# Editing a minibinder against a DUF1330 domain-containing protein

A leucine on the face of a helix marks the centre of this site on a DUF1330 domain-containing protein from Acidimicrobiales. Glutamates lie toward both ends of the helical stretch, and hydrophobic strand residues run alongside it. The binder is a 66-residue minibinder with three helices.

Target sequence: MTNSNGSGPDLHVEPTRAQIERLLGAGTEGPVTMLNLLRYKDLADYSKCPELAPEATISGREAYESYSLGVLPILAELGAEVLLFGPCHPTLIGPETEAWDDIALIRYPGVDSFISMTTSEDYLAIGGHRNAALADSRLVPTGAVAP

Starting binder sequence: QRLVLTKKEYKAALKLLAKFRADLRASGGDPELADAAIREFVSGVLERVHPAVAQLGQWSKNRALQ

Folding the sequences together gives this model.
């Protein structure tokens, strides 16, 4: 049951099954640019992946850097490109409480390459750092700008 | 030709990242010390791992100086 959003943290960190099915069912062809809006925990929470936990407690942002260290070579190998990564300034139009720390725009050769990455052994070995890092996120597939 | 880090390479790179963070904190915002820290991180990463990872160091340095 349970809308944990109303009584606890908003944990929009991983997609639901329905969201993945919708992405696959859309039949989108060609490059896809994934928009990431990221809000970090103050302290990273490795309770779901204790095998990845560093000896010293680190911040959520630092855990996301650990994730990036692992995922950037994976992205390079599959032909994905980081088009933008940087700080978000205060939201100009939106709810008064909306705040994001960083934005990332990553272009993948296709939806299939994104899905293959997220299910791969290489990604699964380091993906827990992302879960440990984030208090909240949005991941929005968008159309790519053709070269 | 292999771009993805092995488990051993990833662990080594995490140690380099931890040292880089410590060096950035110790720099106290001094641009020359921060530049030295990023050069050491990039050199260590490129010697053992993939150059795409060097971009991470640059992002972290830029954030620390702002």
């Amino acid at each position: 049951m349970t809308n944990s959003n109303g009584s606890g943290p908003d944990l929009h960190v991983e997609p639901t099954r329905a969201q993945i099915e919708r992405l696959l069912g859309a039949g989108t062809e060609g490059p896809v640019t994934m928009l990431n809006l990221l809000r970090y925990k103050d302290l990273a929470d490795y309770s779901k992946c204790p095998e990845l936990a560093p000896e010293a407690t680190i911040s959520g942002r630092e855990a996301y850097e650990s994730y990036s260290l692992g995922v950037l070579p994976i992205l390079a190998e599959l032909g994905a490109e980081v088009l933008l990564f940087g700080p978000c300034h205060p939201t100009l139009i939106g709810p008064e409480t909306e705040a994001w720390d960083d934005i990332a725009l990553i272009r993948y050769p296709g939806v299939d390459s994104f899905i293959s990455m997220t299910t791969s052994e290489d990604y699964l070995a380091i993906g827990g750092h992302r879960n440990a890092a984030l208090a909240d996120s949005r991941l929005v597939p968008t159309g790519a700008v053709a070269p | 030709q292999r771009l993805v880090l092995t488990k051993k390479e990833y662990k080594a790179a995490l140690k380099l990242l931890a040292k880089f963070r410590a060096d950035l904190r110790a720099s106290g915002g001094d641009p020359e010390l921060a530049d030295a820290a990023i050069r050491e991180f990039v050199s260590g990463v490129l010697e053992r791992v993939h150059p795409a990872v060097a971009q991470l160091g640059q992002w972290s340095k830029n954030r620390a100086l702002q």

All structures and outcomes described here are computed, with effects judged at the modelled interface, and none is measured. In the starting model, the binder's first and third helices close around the central leucine, target Leu69, while its N-terminal loop lies near target Pro73 and Glu77. Each variant is built on and compared with the reference, the best design up to that point, which is initially the starting binder. Edits always refer to binder residues.

## p.Leu14Tyr + p.Val53Tyr

Should the binder carry p.Leu14Tyr + p.Val53Tyr, its affinity for the target is predicted to fall sharply. In the reference, Leu14 in the first helix rests against target Ser66 and Leu69, and Val53 in the third touches target Leu69 and Pro73. The variant has no reliably modelled binding mode. Aromatic rings may crowd the space around target Leu69, although neither edit can be blamed individually.

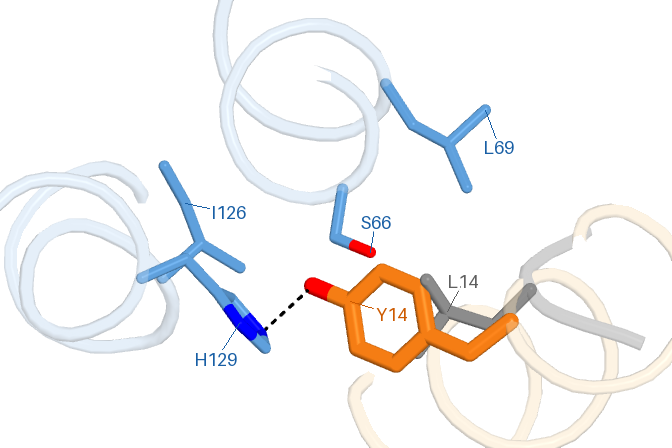
The p.Leu14Tyr edit near target Ser66, Leu69, Ile126 and His129, with the old side chain in gray, the new one in orange and target residues in blue. Here and below, any dashes link polar atoms that lie close in one sampled model; a bond that most other predictions lack is treated as absent in the text.

## p.Leu3Gln + p.Leu14Lys

Calculations indicate that p.Leu3Gln + p.Leu14Lys disfavors complex formation. Leu3, in the N-terminal loop, lies against target Ala76 and Glu77, whereas Gln3 finds no steady partner. Lys14 trades the leucine's contacts with target Ser66 and Leu69 for a salt bridge to target Glu62, and the binder sits differently. The new ion pair apparently does not make up for the combined loss of nonpolar contact.

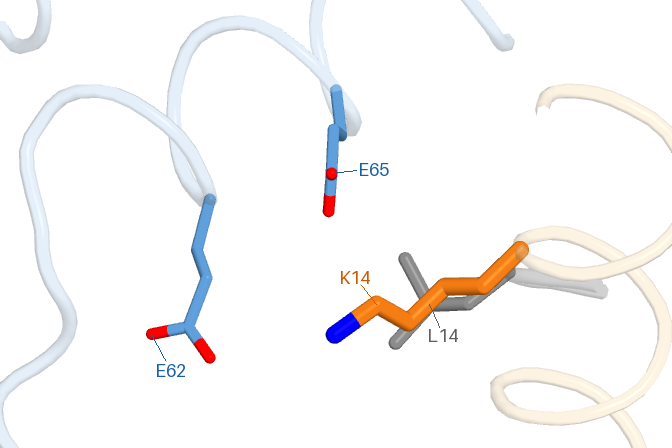
The p.Leu14Lys edit near target Glu62 and Glu65, with the old binder laid onto the new pose.

## p.Leu3Met + p.Val4Ile

In comparison to the reference, the binder carrying p.Leu3Met + p.Val4Ile shows a predicted loss of affinity. Beside Leu3, Val4 nestles among target Ile74, Glu77 and Asp122. Both replacements keep the loop hydrophobic, yet the variant cannot be placed on the target with confidence. Side-chain shape may matter here as well as hydrophobicity, but the two edits are not separated.

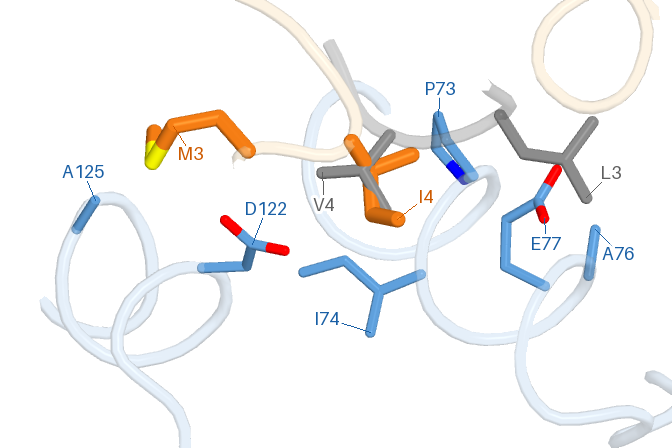
The p.Leu3Met + p.Val4Ile edits near target Pro73, Ile74, Ala76, Glu77, Asp122 and Ala125.

## p.Tyr10Met + p.Arg21Glu

There is reason to expect that p.Tyr10Met + p.Arg21Glu makes binding much weaker. Tyr10, in the first helix, contacts target Leu69, Gly70, Ile126 and His129, and hydrogen-bonds to His129 and the backbone of Ser66. Further along that helix, Arg21 forms a salt bridge with target Glu65 and a hydrogen bond to the backbone of Glu62. No dependable complex emerges for the variant. Methionine lacks the ring and hydroxyl, and glutamate brings negative charge to an acidic patch, so either could be responsible.

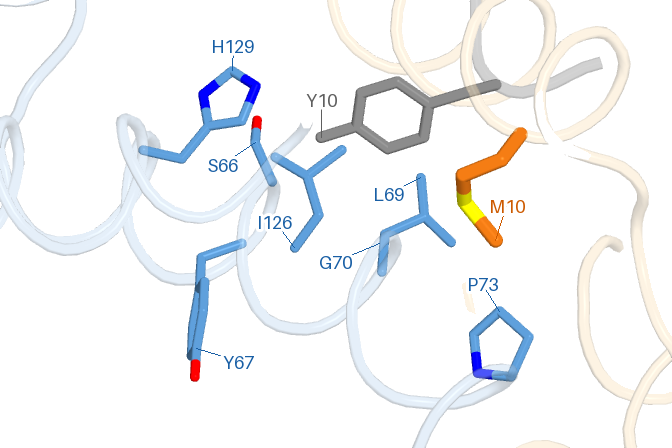
The p.Tyr10Met edit near target Ser66, Tyr67, Leu69, Gly70, Pro73, Ile126 and His129.

## p.Arg39Asp

The binder is modified through p.Arg39Asp, and its predicted affinity falls steeply. Arg39, in the second helix, has no steady contact with the target, so the contacts do not explain why the variant's placement becomes uncertain. The charge reversal might disturb the binder's own fold or its long-range attraction to an acidic site.

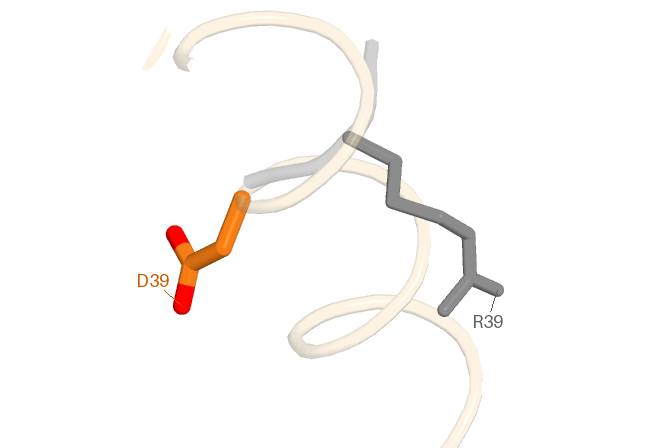
The p.Arg39Asp edit, with the variant laid onto the earlier design's pose and no target residue close enough to be drawn.

## p.Leu5Gln

The effect of p.Leu5Gln on this binder is to lower predicted affinity greatly. Leu5, in the N-terminal loop, leans on target Pro73, and with glutamine the model settles on no clear binding mode. A polar amide is a poor partner for a proline ring, and the leucine's particular shape may also help to seat the loop.

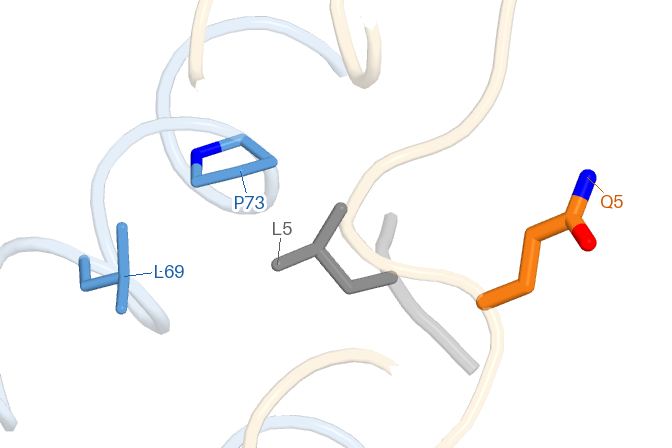
The p.Leu5Gln edit near target Leu69 and Pro73, with the variant laid onto the earlier design's pose.

## p.Leu56Lys

Should the binder carry p.Leu56Lys, its affinity is expected to drop far below that of the reference. Leu56, in the third helix, covers target Glu65, Ser68 and Leu69. The lysine variant yields no trustworthy arrangement. Although target Glu65 offers an opposite charge nearby, the likely cost of burying an amine beside target Leu69 appears to dominate.

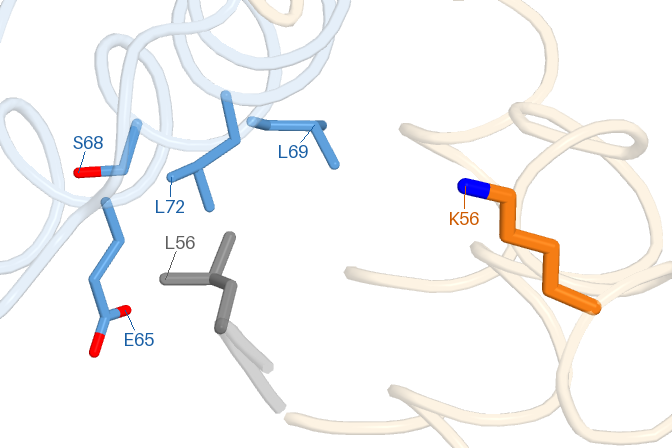
The p.Leu56Lys edit near target Glu65, Ser68, Leu69 and Leu72, with the variant laid onto the earlier design's pose.

## p.Leu17Glu

Calculations indicate that p.Leu17Glu strongly disfavors complex formation. Leu17 meets target Glu65 and Leu69 from the first helix, and the variant's position on the target is left unresolved. Glutamate probably suits neither partner, since it would repel the carboxylate of one and give poor nonpolar cover to the other.

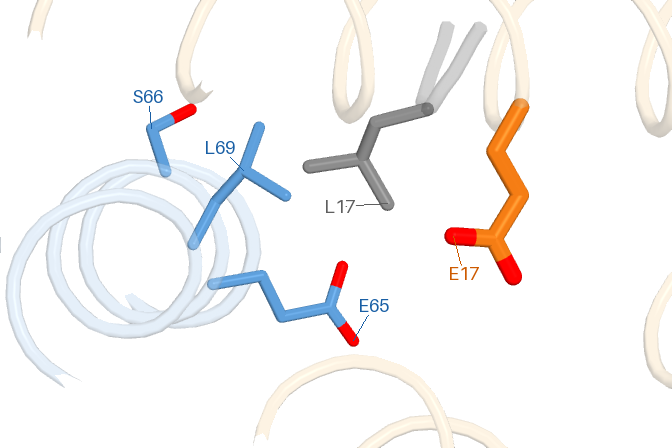
The p.Leu17Glu edit near target Glu65, Ser66 and Leu69, with the variant laid onto the earlier design's pose.

## p.Gly57Ala

In comparison to the reference, the binder carrying p.Gly57Ala shows a large predicted gain in affinity. Neither glycine nor alanine at this third-helix position has steady contact with the target. Elsewhere, binder Val53 loses touch with target Pro73, and binder Leu56 with target Ser68, so the contacts do not account for the gain. Alanine favors helix formation more than glycine does, and may steady the segment bearing Leu56 and Trp59. The edit is carried forward, and this variant becomes the reference.

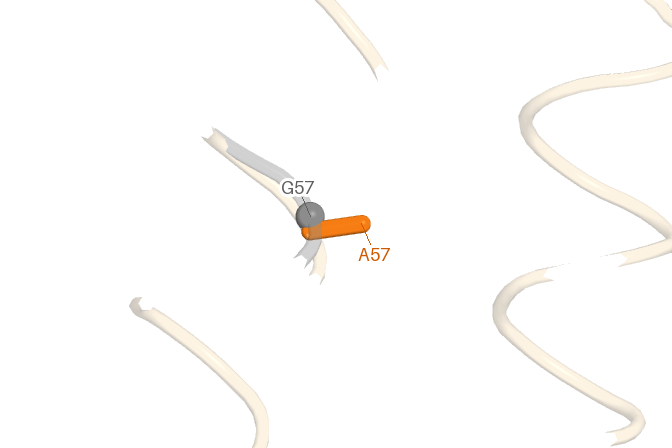
The p.Gly57Ala edit, with no target residue close enough to be drawn.

## p.Leu5Met

There is reason to expect that p.Leu5Met makes binding far weaker. In the new reference, Leu5 no longer contacts the target steadily, whereas Met5 reaches target Leu69. The added contact therefore brings no net benefit. Because glutamine also fares badly here, the branched leucine may serve mainly to organize the binder's own loop.

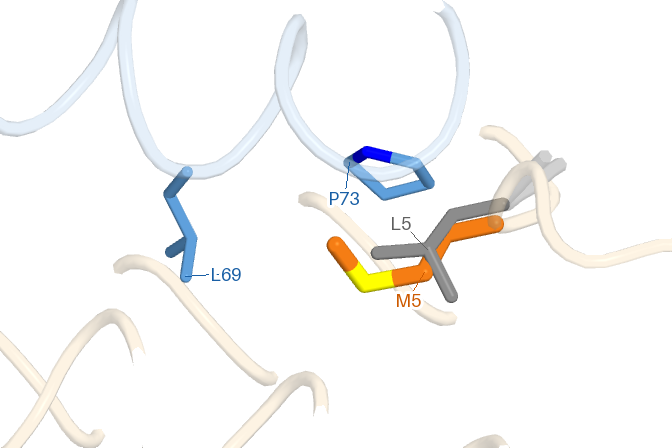
The p.Leu5Met edit near target Leu69 and Pro73.

## p.Arg2Tyr + p.Arg21His

The binder is modified through p.Arg2Tyr + p.Arg21His, and its computed affinity falls markedly. In this reference, Arg2 in the N-terminal loop forms salt bridges with target Glu77 and Asp122. Arg21 keeps its links to target Glu62 and Glu65 and also hydrogen-bonds to Ser66. The variant gives no credible docked structure. Tyrosine is uncharged and histidine is short and mostly neutral, so both ends of the site probably lose charge pairing, in shares that remain unknown.

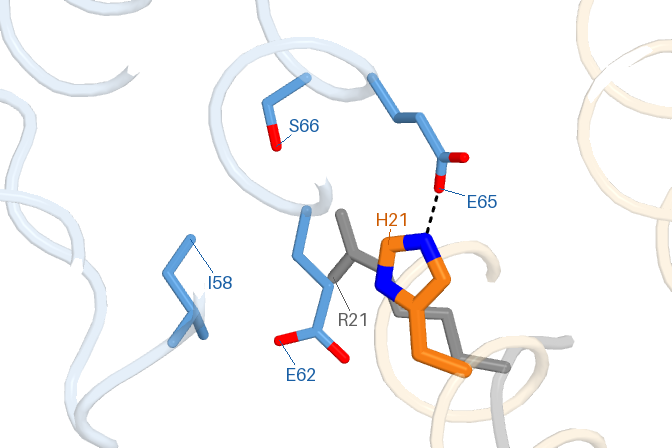
The p.Arg21His edit near target Ile58, Glu62, Glu65 and Ser66.

## p.Ala52Glu

What p.Ala52Glu does to this binder is to reduce its predicted affinity substantially. Ala52, in the third helix, fits against target Leu72 and Pro73, while Glu52 touches Leu72 and Ala76 instead. The contacts of binder Val49 with target Pro73 and of binder Arg21 with target Ser66 disappear, as does the salt bridge from binder Arg2 to target Glu77. A larger, charged side chain on this nonpolar patch plausibly nudges the whole binder out of position.

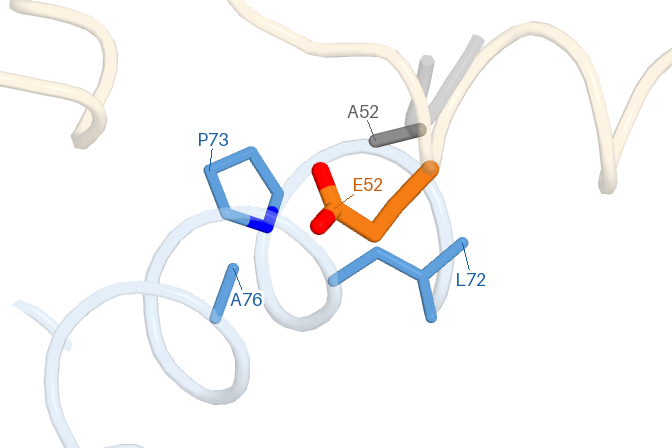
The p.Ala52Glu edit near target Leu72, Pro73 and Ala76.

## p.Arg21Asp

Should the binder carry p.Arg21Asp, its affinity is predicted to fall heavily. The edit removes the arginine that engages target Glu62, Glu65 and Ser66, and no convincing complex is modelled. Unlike the earlier glutamate and histidine variants, this one isolates position 21. All three are consistent with a need for a long, positively charged side chain facing the glutamates.

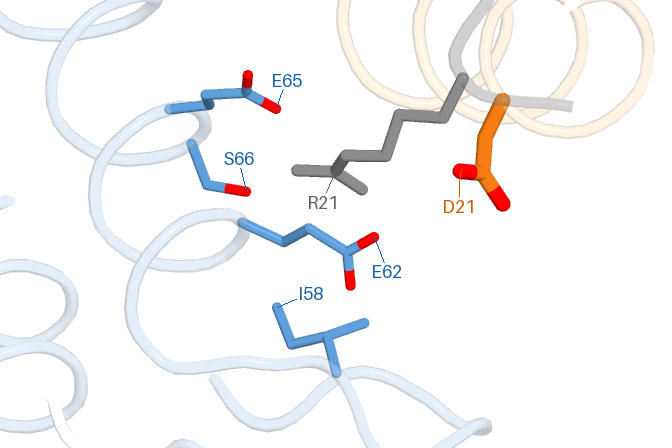
The p.Arg21Asp edit near target Ile58, Glu62, Glu65 and Ser66, with the variant laid onto the earlier design's pose.

## p.Leu14Met

Calculations indicate that p.Leu14Met weighs heavily against complex formation. Met14 touches target Ser66 and Leu69 just as leucine does, so the local contacts offer no explanation. Further away, binder His50 replaces Val49 against target Pro73, binder Leu56 regains target Ser68, and binder Arg2 loses its salt bridge to target Glu77. The longer side chain may shift the way the binder sits.

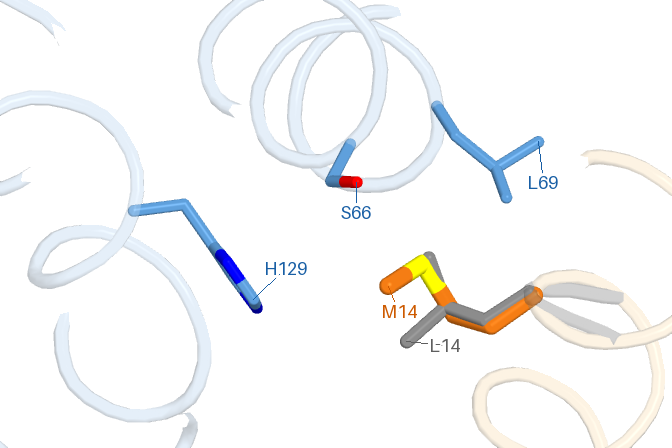
The p.Leu14Met edit near target Ser66, Leu69 and His129.

## p.Phe41Tyr

In comparison to the reference, the binder carrying p.Phe41Tyr shows a large predicted loss of affinity. Either ring, projecting from the second helix, only grazes target Leu69. Binder Val53 gains contact with target Leu69 and Pro73, and binder Leu56 with target Ser68. Meanwhile, binder Arg21, Val49 and Ala52 lose target Ser66, Pro73 and Leu72, respectively. The added hydroxyl may be hard to accommodate between the binder's helices, unsettling the face they present.

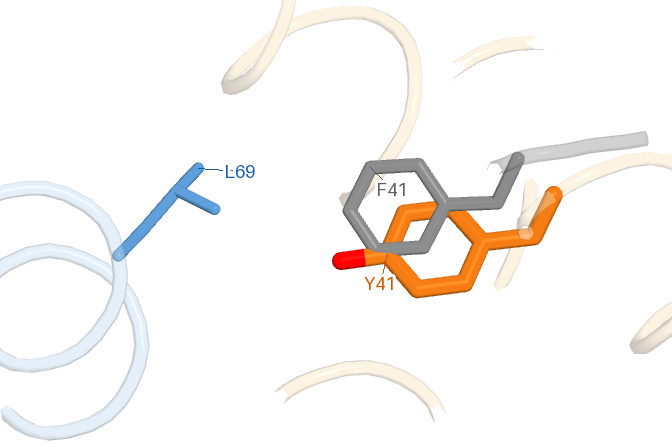
The p.Phe41Tyr edit near target Leu69.

## p.Val4Ala + p.Ser60Met

There is reason to expect that p.Val4Ala + p.Ser60Met makes binding stronger. Ala4 gives up the valine's contact with target Ile74, stays against Asp122 and hydrogen-bonds to Glu77 through its backbone. In the third helix, Met60 lies along target Glu65, replacing the serine's hydrogen bond to it. Binder Leu3 gains target Pro73, and binder Leu56 gains target Ser68. Binder Arg21 exchanges its hydrogen bonds to target Ser66 and the Glu62 backbone for a salt bridge with Glu62, while binder Arg2 loses its bridge to target Glu77.

A smaller residue may let the loop settle closer, and methionine may add useful nonpolar contact, but neither edit can be credited alone. Both are carried forward into a new reference.

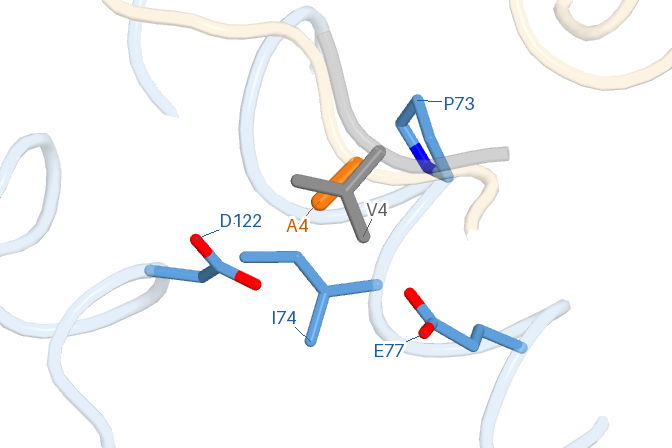
The p.Val4Ala edit near target Pro73, Ile74, Glu77 and Asp122.

## p.Leu14Ser

The binder is modified through p.Leu14Ser, and its predicted affinity holds roughly steady. Whereas leucine contacts target Ser66 and Leu69, serine only brushes Leu69. The leucine's contacts thus seem dispensable in this background. Together with the methionine variant, and less directly the paired tyrosine and lysine variants, this suggests that position 14 tolerates shortening better than lengthening. The reference keeps Leu14.

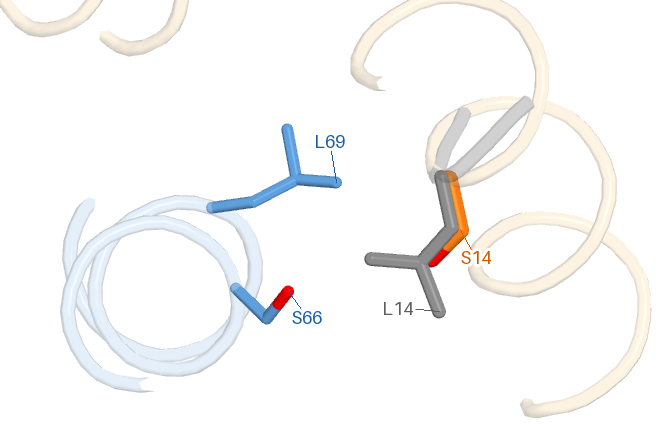
The p.Leu14Ser edit near target Ser66 and Leu69.

## The design carrying p.Val4Ala + p.Gly57Ala + p.Ser60Met

The best design overall carries p.Val4Ala + p.Gly57Ala + p.Ser60Met. It is predicted to bind far better than the starting binder, and its interface is modelled with confidence.

Final binder sequence: QRLALTKKEYKAALKLLAKFRADLRASGGDPELADAAIREFVSGVLERVHPAVAQLAQWMKNRALQ

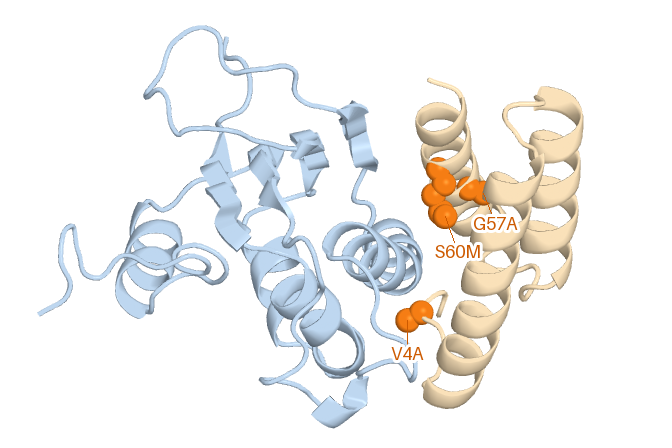
The whole final complex, with the target in pale blue, the binder in pale orange and the side chains that differ from the start as orange spheres.

## What the predictions favor at this site

The predictions favor a nonpolar collar around target Leu69, formed by binder Tyr10, Ala13, Leu17 and Leu56, with leucine or the smaller serine acceptable at position 14. Tyr10 also supplies hydrogen bonds to target Ser66 and His129. Binder Val49 and a small Ala52 cover target Pro73, and binder Trp59 spans target Leu72, Val82 and Phe85.

Around this centre, the favored design meets acidic residues with arginine: binder Arg21 with target Glu62 and Glu65, Arg2 with target Asp122, and Arg63 with target Asp102, despite the nearby target Arg61. Only Arg21 is tested in isolation, and the value of Trp59 and Arg63 is inferred from contacts alone. Alanine at binder position 4 and methionine at 60 are favored as a pair.

Residues with little or no target contact matter too, with the models preferring Ala57 to glycine and retaining Leu5, Arg39 and Phe41. The predictions argue against charge at binder positions 17, 52 and 56, acidic residues at 21 and 39, and longer side chains at 14.